# A nanobody against a Bacteroidota addiction module antitoxin

The surface this nanobody covers is mostly β-strand, with a loop and short stretches of helix at its margins. Isoleucines and a leucine form a nonpolar patch, bordered by a threonine and a serine on one side and by a tyrosine, a lysine and glutamates on the other. The target is an addiction module antitoxin from Bacteroidota, or possibly one domain of it.

Target sequence: MMNEDDESQEFLYTIIPTSIYKKELKKYKKQPKKFDKIEKIVQILMEKGSEGIPFDRYPHLLTGNYKGCMECHIEPDLLLIWKQYEEEKLIILNRVGTHSELFN

Starting nanobody: QVQLQESGGGLVQPGGSLRLSCAASGSISGNQLMGWYRQAPGKQREPVAISFTEDDIFYAEPVKGRFTISRDNAQNKVYLQMNSLKPEDTAVYYCWLDDRRLGTSSWGQGTQVTVSS

The predicted pose of the binder on its target:
Amino acid sequence: MMNEDDESQEFLYTIIPTSIYKKELKKYKKQPKKFDKIEKIVQILMEKGSEGIPFDRYPHLLTGNYKGCMECHIEPDLLLIWKQYEEEKLIILNRVGTHSELFN
Amino acid sequence: QVQLQESGGGLVQPGGSLRLSCAASGSISGNQLMGWYRQAPGKQREPVAISFTEDDIFYAEPVKGRFTISRDNAQNKVYLQMNSLKPEDTAVYYCWLDDRRLGTSSWGQGTQVTVSS
């Protein structure tokens, strides 16, 4: 929760969603519980980056087509994929969806 | 390895225009993000525009409607057309490339843009 000094608070990372992420997020805007969980994780990324993701969300690096990207579990079958560029202080949100949607 | 070389910076009056160019050379897979960052005195380097593809583009809010990024994939170049320039646009502008297949990122050396009467 932000305090009365919101305009003075610094976030560590700039969050930039891809067009694919925005399209995938649309279906969750009609599902308030899932949408709120997604936005909570994105807020953590903005404030603290990948290191702020709770261990019980199982954050980990991906390989293959997502080499260099991180993933975590918002729910057992609701995943968020992002890439953190530490020197750039940038996080690109790549995908959000079920395992089958993102990997098959 | 990728080398990036910027050009097109300079001194311009408020309301003016500049076109920045960036040429990429070396090993490039063809699956890359290309973009522009800037760093004003005393501030952190910040993204200005990033081309994910020719049609999927991010612009920072202060530059929307004034700046246009474009790519020439055949020549491995990226451009930043800067219109309606303001004193707050004064910064060193850096070309940036992230090769998604190779997993590498590169910066140019920067080009100074100064907007002043």

Residues are numbered sequentially along each chain, not by an antibody scheme. All structures here, and the effect of every swap, come from computation rather than measurement.

At the start, the binder's CDR2 lays Phe52 against the target's Ile16, Thr18 and Ile92, and Phe58 against Ile16, while its Asp56 hydrogen-bonds to the target's Ser19. In CDR3, Trp96 rests on the target's Tyr85 and Glu88, and Asp98 pairs with the target's Lys83 and Tyr85. The framework's Tyr37 and Trp107 also lean on that Glu88. Each round modifies the running best and is compared with it.

## The isoleucine patch and the acidic edge

Round 1 changes glutamine 32 to asparagine and leucine 33 to tyrosine in CDR1, and phenylalanine 58 to tryptophan in CDR2. The result is expected to be a stronger binder, and it becomes the running best. Position 32 has no lasting contact either way. Where Leu33 only grazed the target's Tyr85 and Ile92, Tyr33 settles against Ile92, and Trp58 keeps the contact with the target's Ile16. In CDR3, Ser105 gains a hydrogen bond to the target's Glu88, and Arg100 gains one to Tyr85 while coming near the like-charged Lys83. Larger rings may cover the isoleucines better, but no single swap can take the credit.

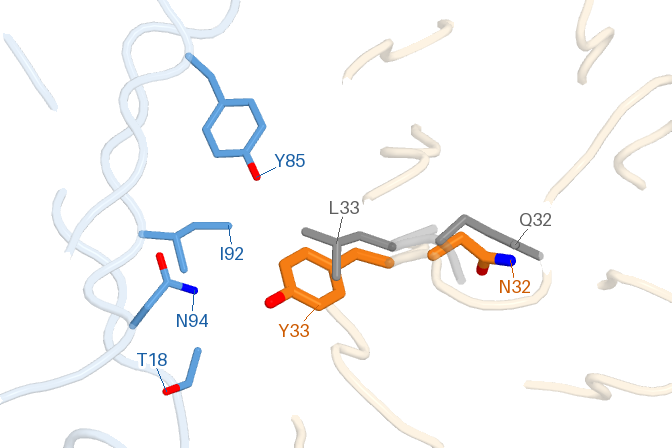
Leucine 33 to tyrosine and glutamine 32 to asparagine, with old side chains in gray, new ones in orange, and the target's Thr18, Tyr85, Ile92 and Asn94 in blue. Dashes in these pictures mark polar contacts in a single prediction; a bond that most other predictions lack is treated as absent in the text.

Round 2 takes tyrosine 33 to aspartate, which is expected to hurt badly. The ring lay against the target's Ile92, and the variant can no longer be placed reliably. A short, charged side chain is probably a poor cover for an isoleucine.

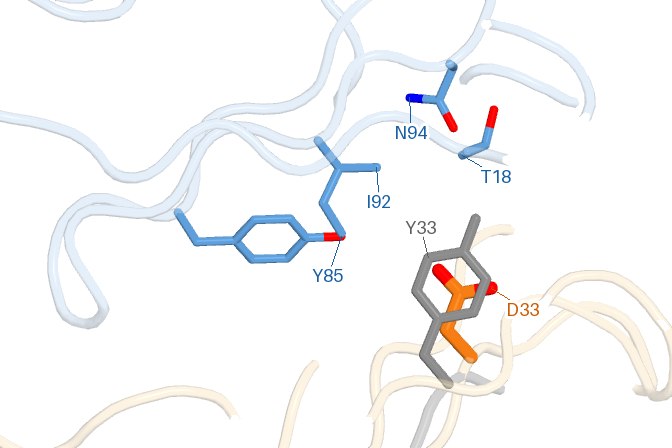
Tyrosine 33 to aspartate, with the target's Tyr85 and Ile92.

In round 3, serine 105 to aspartate in CDR3 is predicted to be harmful. The serine hydrogen-bonded to the target's Glu88, and with aspartate the binding mode becomes uncertain. Putting a carboxylate beside another plausibly turns attraction into repulsion.

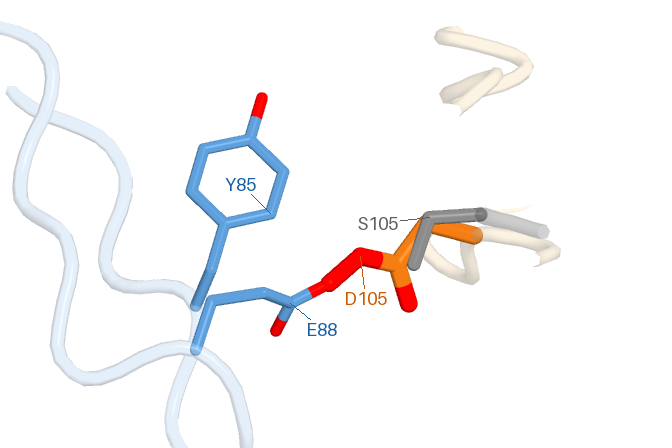
Serine 105 to aspartate, with the target's Tyr85 and Glu88.

## CDR2 and its neighbours

Round 4 swaps phenylalanine 52 to tyrosine, giving what is expected to be a weaker binder. The ring still meets the target's Thr18 and Ile92 but leaves Ile16, while the binder's Tyr33 picks up a hydrogen bond to the target's Asn94. The added hydroxyl may be too bulky or too polar for this largely nonpolar spot.

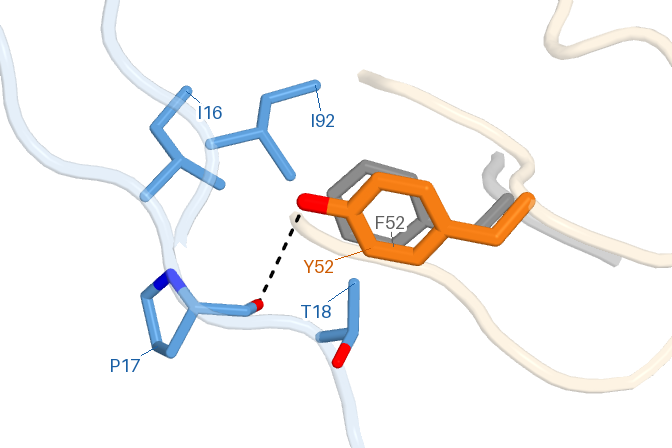
Phenylalanine 52 to tyrosine, with the target's Ile16, Thr18 and Ile92.

Aspartate 56 to phenylalanine, in round 5, is predicted to be very harmful. The aspartate hydrogen-bonded to the target's Ser19, including its backbone, and no convincing complex emerges without it. A phenyl ring cannot replace those bonds, which likely help fix CDR2 in place.

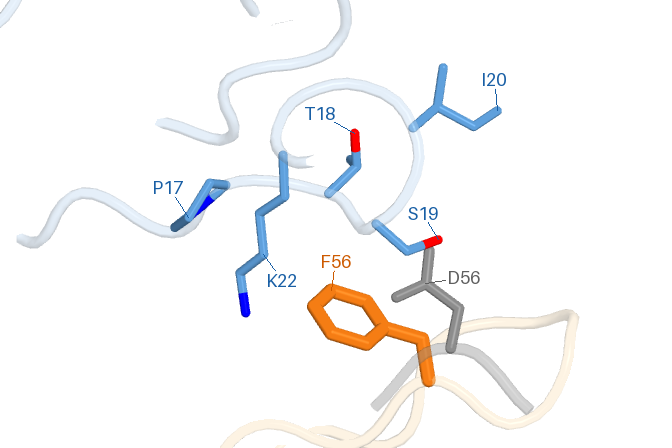
Aspartate 56 to phenylalanine, with the target's Thr18, Ser19 and Ile20.

Round 6 changes asparagine 31 to glycine in CDR1 and is predicted to be harmless, with no real gain, so the running best stands. Neither residue holds a steady contact, which probably explains the tolerance. Elsewhere, the binder's Tyr33 bonds to the target's Asn94 and its Trp107 meets the target's Glu87, while its Arg100 loses the bond to Tyr85.

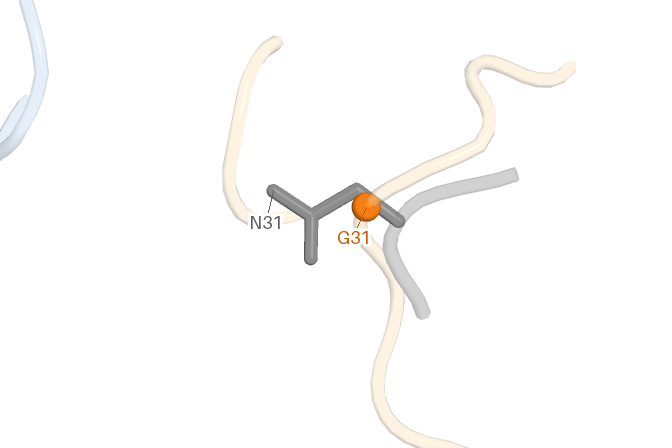
Asparagine 31 to glycine, with no target residue near enough to draw.

Round 7 combines phenylalanine 52 to leucine, aspartate 56 to leucine and, in CDR3, aspartate 98 to glutamate. Together they are expected to hurt greatly. The old residues met the target's isoleucine patch, Ser19 and Tyr85 respectively, and the variant has no dependable placement. Leu56 cannot supply the side-chain bonds to Ser19, but this round cannot apportion blame.

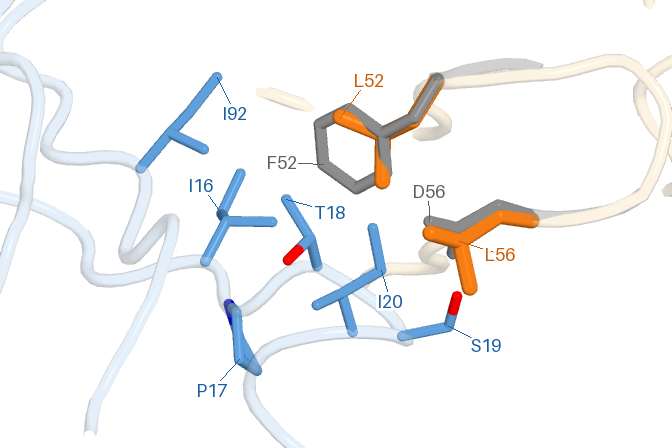
Aspartate 56 to leucine and phenylalanine 52 to leucine, laid onto the earlier design's pose, with the target's Ile16, Thr18, Ser19 and Ile92.

## Around the target's Tyr85

Round 8 makes three swaps: tyrosine 33 to asparagine, tryptophan 96 to aspartate and serine 105 to lysine. A weaker binder is expected. Asn33 lets go of the target's Ile92, and Asp96 keeps none of the tryptophan's contacts with the target's Tyr85, Glu88 and Leu90. Lys105 lies against Tyr85 instead of bonding to Glu88, and the binder's Arg100 moves away from Tyr85 and Lys83. The loss of aromatic surface is a plausible cause.

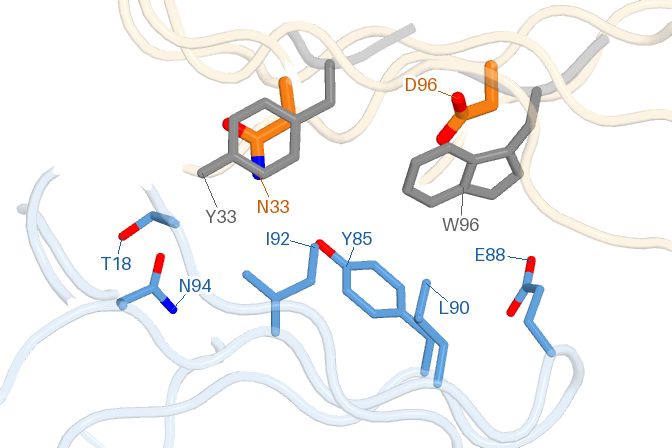
Tryptophan 96 to aspartate and tyrosine 33 to asparagine, with the target's Tyr85, Glu88, Leu90 and Ile92.

In round 9, tyrosine 33 to asparagine comes with arginine 100 to tyrosine and serine 105 to tyrosine, and the set is predicted to be severely harmful. The original residues touched the target's Ile92, Tyr85 and Glu88 respectively, and the complex is now poorly defined. Removing a positive charge near the target's Lys83 might look attractive, but any benefit seems outweighed.

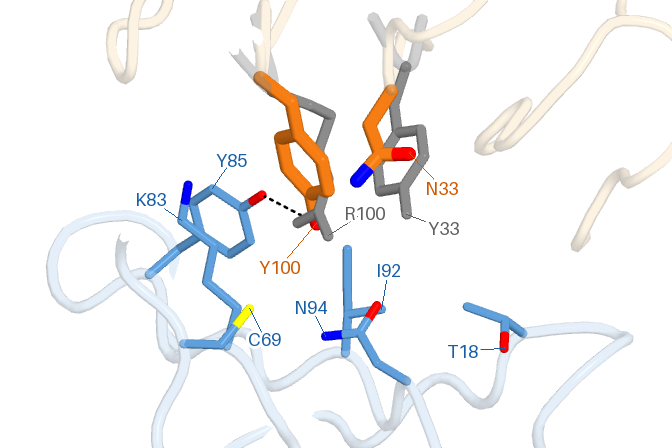
Arginine 100 to tyrosine and tyrosine 33 to asparagine, with the target's Lys83, Tyr85 and Ile92.

## The nonpolar centre and its polar rim

Round 10 changes phenylalanine 52 to histidine, tryptophan 58 to phenylalanine and tryptophan 96 to tyrosine. This is expected to be a much weaker binder. Positions 52 and 58 shared the target's Ile16, while 96 spanned its Tyr85, Glu88 and Leu90, and the variant finds no clear seat. All three remain aromatic, so ring size and polarity presumably matter too.

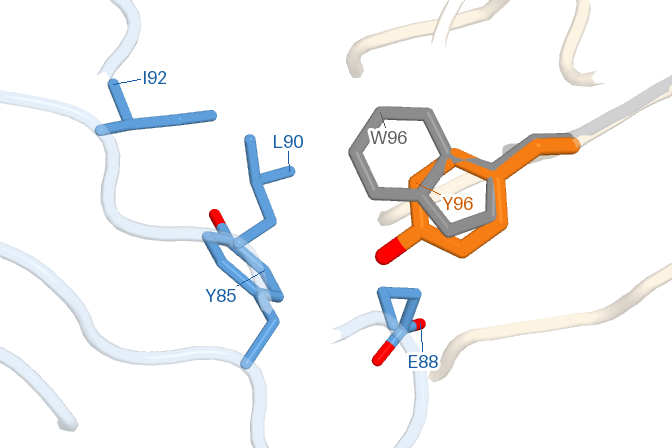
Tryptophan 96 to tyrosine, laid onto the earlier design's pose, with the target's Tyr85, Glu88 and Leu90.

Aspartate 56 to glutamate, tryptophan 58 to tyrosine and arginine 100 to tyrosine make up round 11, which is expected to hurt heavily. The contacts at stake are with the target's Ser19, Ile16 and Tyr85, and no trustworthy arrangement remains. Glutamate keeps the charge but may overreach Ser19, though the other swaps could equally be responsible.

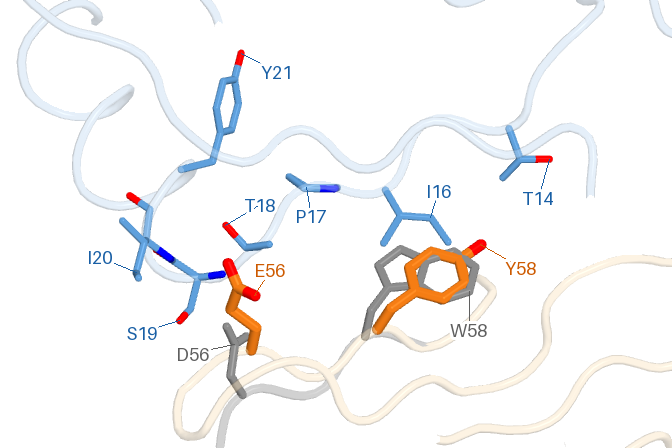
Aspartate 56 to glutamate and tryptophan 58 to tyrosine, laid onto the earlier design's pose, with the target's Thr14, Ile16 and Ser19.

Round 12 changes only isoleucine 50 to asparagine, in CDR2, and is predicted to be very harmful. The isoleucine merely brushed the target's Ile16 and Leu90, yet the variant cannot be docked with confidence. Such light contacts hardly explain so large an effect. Perhaps an amide is costly to bury here, or the isoleucine supports neighbouring binder side chains.

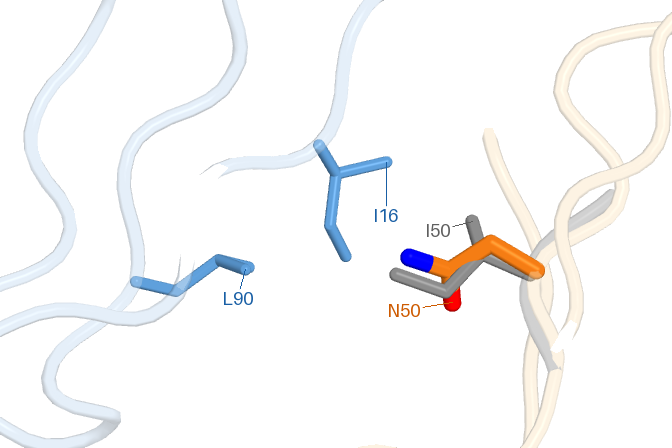
Isoleucine 50 to asparagine, with the target's Ile16 and Leu90.

With tyrosine 33 to methionine, tryptophan 96 to tyrosine and CDR3's glycine 103 to glutamine, round 13 is expected to give a far weaker binder. The rings covered the target's Ile92 and the area around Tyr85, while the glycine just skimmed its Lys83. The placement becomes unreliable, possibly through reduced ring contact or a less flexible loop.

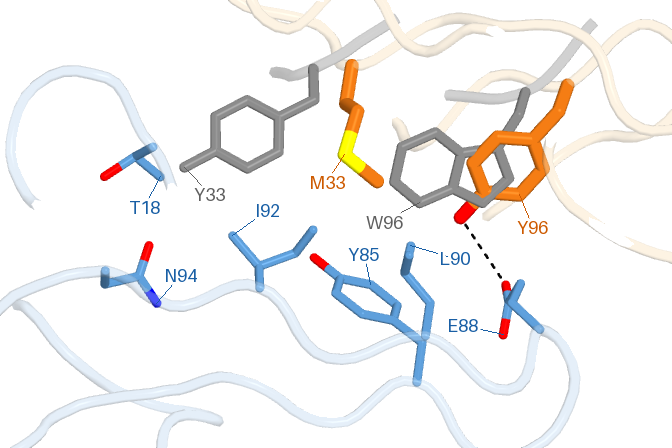
Tryptophan 96 to tyrosine and tyrosine 33 to methionine, with the target's Tyr85, Glu88, Leu90 and Ile92.

Round 14 brings isoleucine 50 to leucine, phenylalanine 52 to aspartate and aspartate 56 to phenylalanine. The combination is predicted to be highly harmful, and no firm binding mode appears. It puts a charge where the binder faced the target's Ile16 and Ile92, and a ring where it bonded to Ser19. The swap at 56 could suffice, given round 5, so little is learned about Leu50.

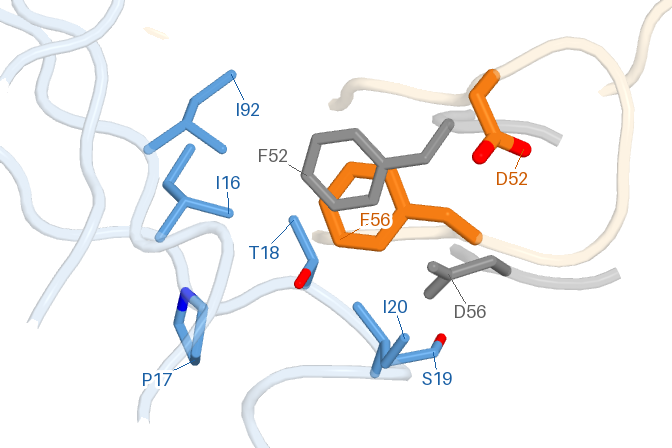
Aspartate 56 to phenylalanine and phenylalanine 52 to aspartate, with the target's Ile16, Thr18, Ser19 and Ile92.

## CDR3 and the polar contacts

Round 15 swaps tryptophan 96 to valine, arginine 100 to serine and serine 105 to histidine, all expected in combination to hurt a great deal. The old residues made hydrogen bonds to the target's Glu88 and Tyr85, and the variant's position is unresolved. Valine has neither the indole's breadth nor its hydrogen-bond donor, which may contribute.

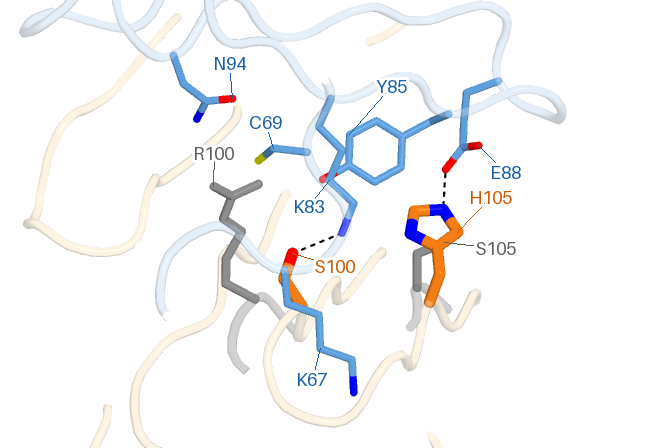
Arginine 100 to serine and serine 105 to histidine, with the target's Lys83, Tyr85 and Glu88.

In round 16, tryptophan 96 to phenylalanine, aspartate 98 to glutamate and serine 105 to threonine are together predicted to be very harmful. Trp96 and Ser105 bonded to the target's Glu88, and Asp98 to its Tyr85, and no credible complex survives. Each swap looks conservative, but they remove a donor, lengthen an acid and add a branch where geometry may be tight.

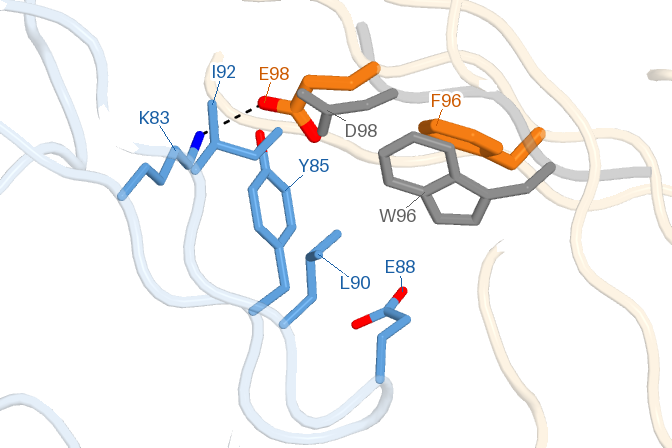
Aspartate 98 to glutamate and tryptophan 96 to phenylalanine, with the target's Lys83, Tyr85 and Glu88.

Round 17 takes aspartate 56 to valine, glycine 103 to lysine and serine 105 to histidine. A much weaker binder is expected, and its orientation is uncertain. Valine cannot reproduce the bonds to the target's Ser19, lysine brings positive charge near the target's Lys83, and histidine displaces the hydroxyl that served Glu88. Any of these could matter.

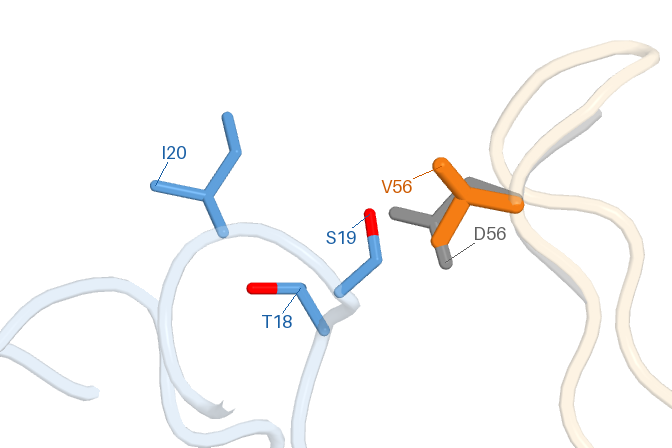
Aspartate 56 to valine, laid onto the earlier design's pose, with the target's Thr18, Ser19 and Ile20.

## CDR2 along the target's Ile16 to Ser19

Round 18 changes phenylalanine 52 to leucine on its own. This is expected to help greatly, and it becomes the running best. Leu52 keeps only the contact with the target's Thr18, giving up Ile16 and Ile92. However, the binder's Ile50 now sits firmly against the target's Ile16 and Leu90, and its Tyr33 against Tyr85. Its Arg100 leaves the target's Lys83, at the cost of the bond to Tyr85.

The smaller side chain may let its neighbours close onto the target, which would also fit the predicted penalty for the larger tyrosine. The trouble in round 7 therefore probably came from the accompanying swaps, or from the combination.

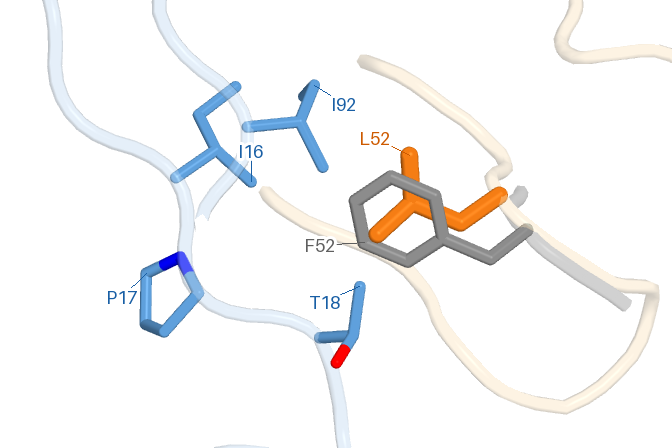
Phenylalanine 52 to leucine, with the target's Ile16, Thr18 and Ile92.

Round 19 changes isoleucine 50 to proline, aspartate 56 to asparagine and serine 105 to glycine, and is expected to hurt severely. Ile50 lay against the target's Ile16 and Leu90, Asp56 engaged its Thr18 and Ser19, and Ser105 by now only grazed Tyr85 and Glu88. The variant has no well-defined placement. Proline may distort the binder's backbone, and asparagine lacks the charge that may strengthen the Ser19 bonds.

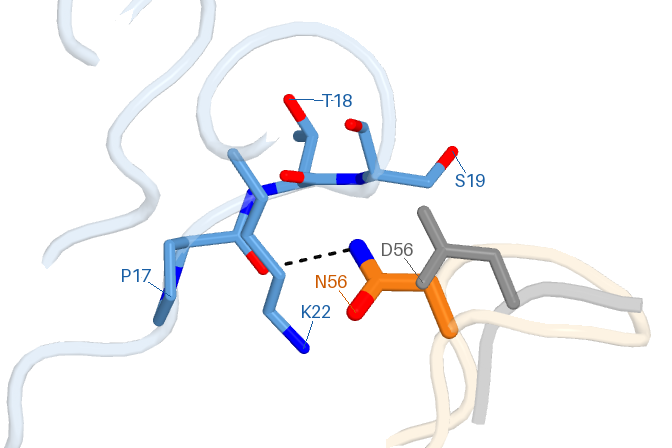
Aspartate 56 to asparagine, with the target's Pro17, Thr18 and Ser19.

## What this surface wants

The best design overall is that of round 18, carrying Asn32, Tyr33, Leu52 and Trp58. It is predicted to be a much stronger binder than the start, with a confidently modelled interface.

Best design: QVQLQESGGGLVQPGGSLRLSCAASGSISGNNYMGWYRQAPGKQREPVAISLTEDDIWYAEPVKGRFTISRDNAQNKVYLQMNSLKPEDTAVYYCWLDDRRLGTSSWGQGTQVTVSS

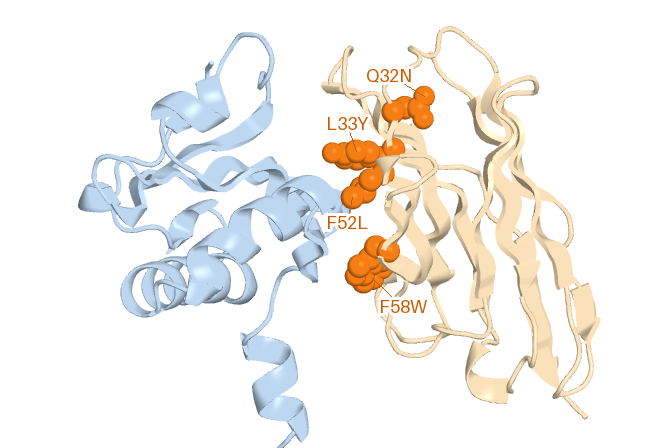
The whole final complex, with the target in pale blue, the binder in pale orange and the side chains that differ from the start as orange spheres.

The predictions favor a close-fitting nonpolar cover for the target's strands. The binder's Ile50 lies on the target's Ile16 and Leu90, its Tyr33 on Tyr85 and Ile92, and its Trp58 on Thr14 and Ile16, with framework Pro47 also meeting Thr14. At position 52, facing the target's Thr18, they prefer leucine to phenylalanine or tyrosine, even though it touches less itself.

At the rim, they favor keeping the binder's Asp56 for the target's Ser19, Asp98 for Tyr85, and Trp96 across Tyr85, Glu88 and Leu90. Framework Tyr37 and Trp107 hydrogen-bond to the target's Glu88 backbone and Glu87 respectively. The case for Trp58, Trp96 and Asp98 rests on contacts and combined swaps, and the two framework aromatics are never varied.

Single swaps argue against an acid at binder position 33 or 105, a polar amide at 50, a tyrosine at 52 and a nonpolar ring at 56. Position 31, away from the target, is predicted to tolerate glycine.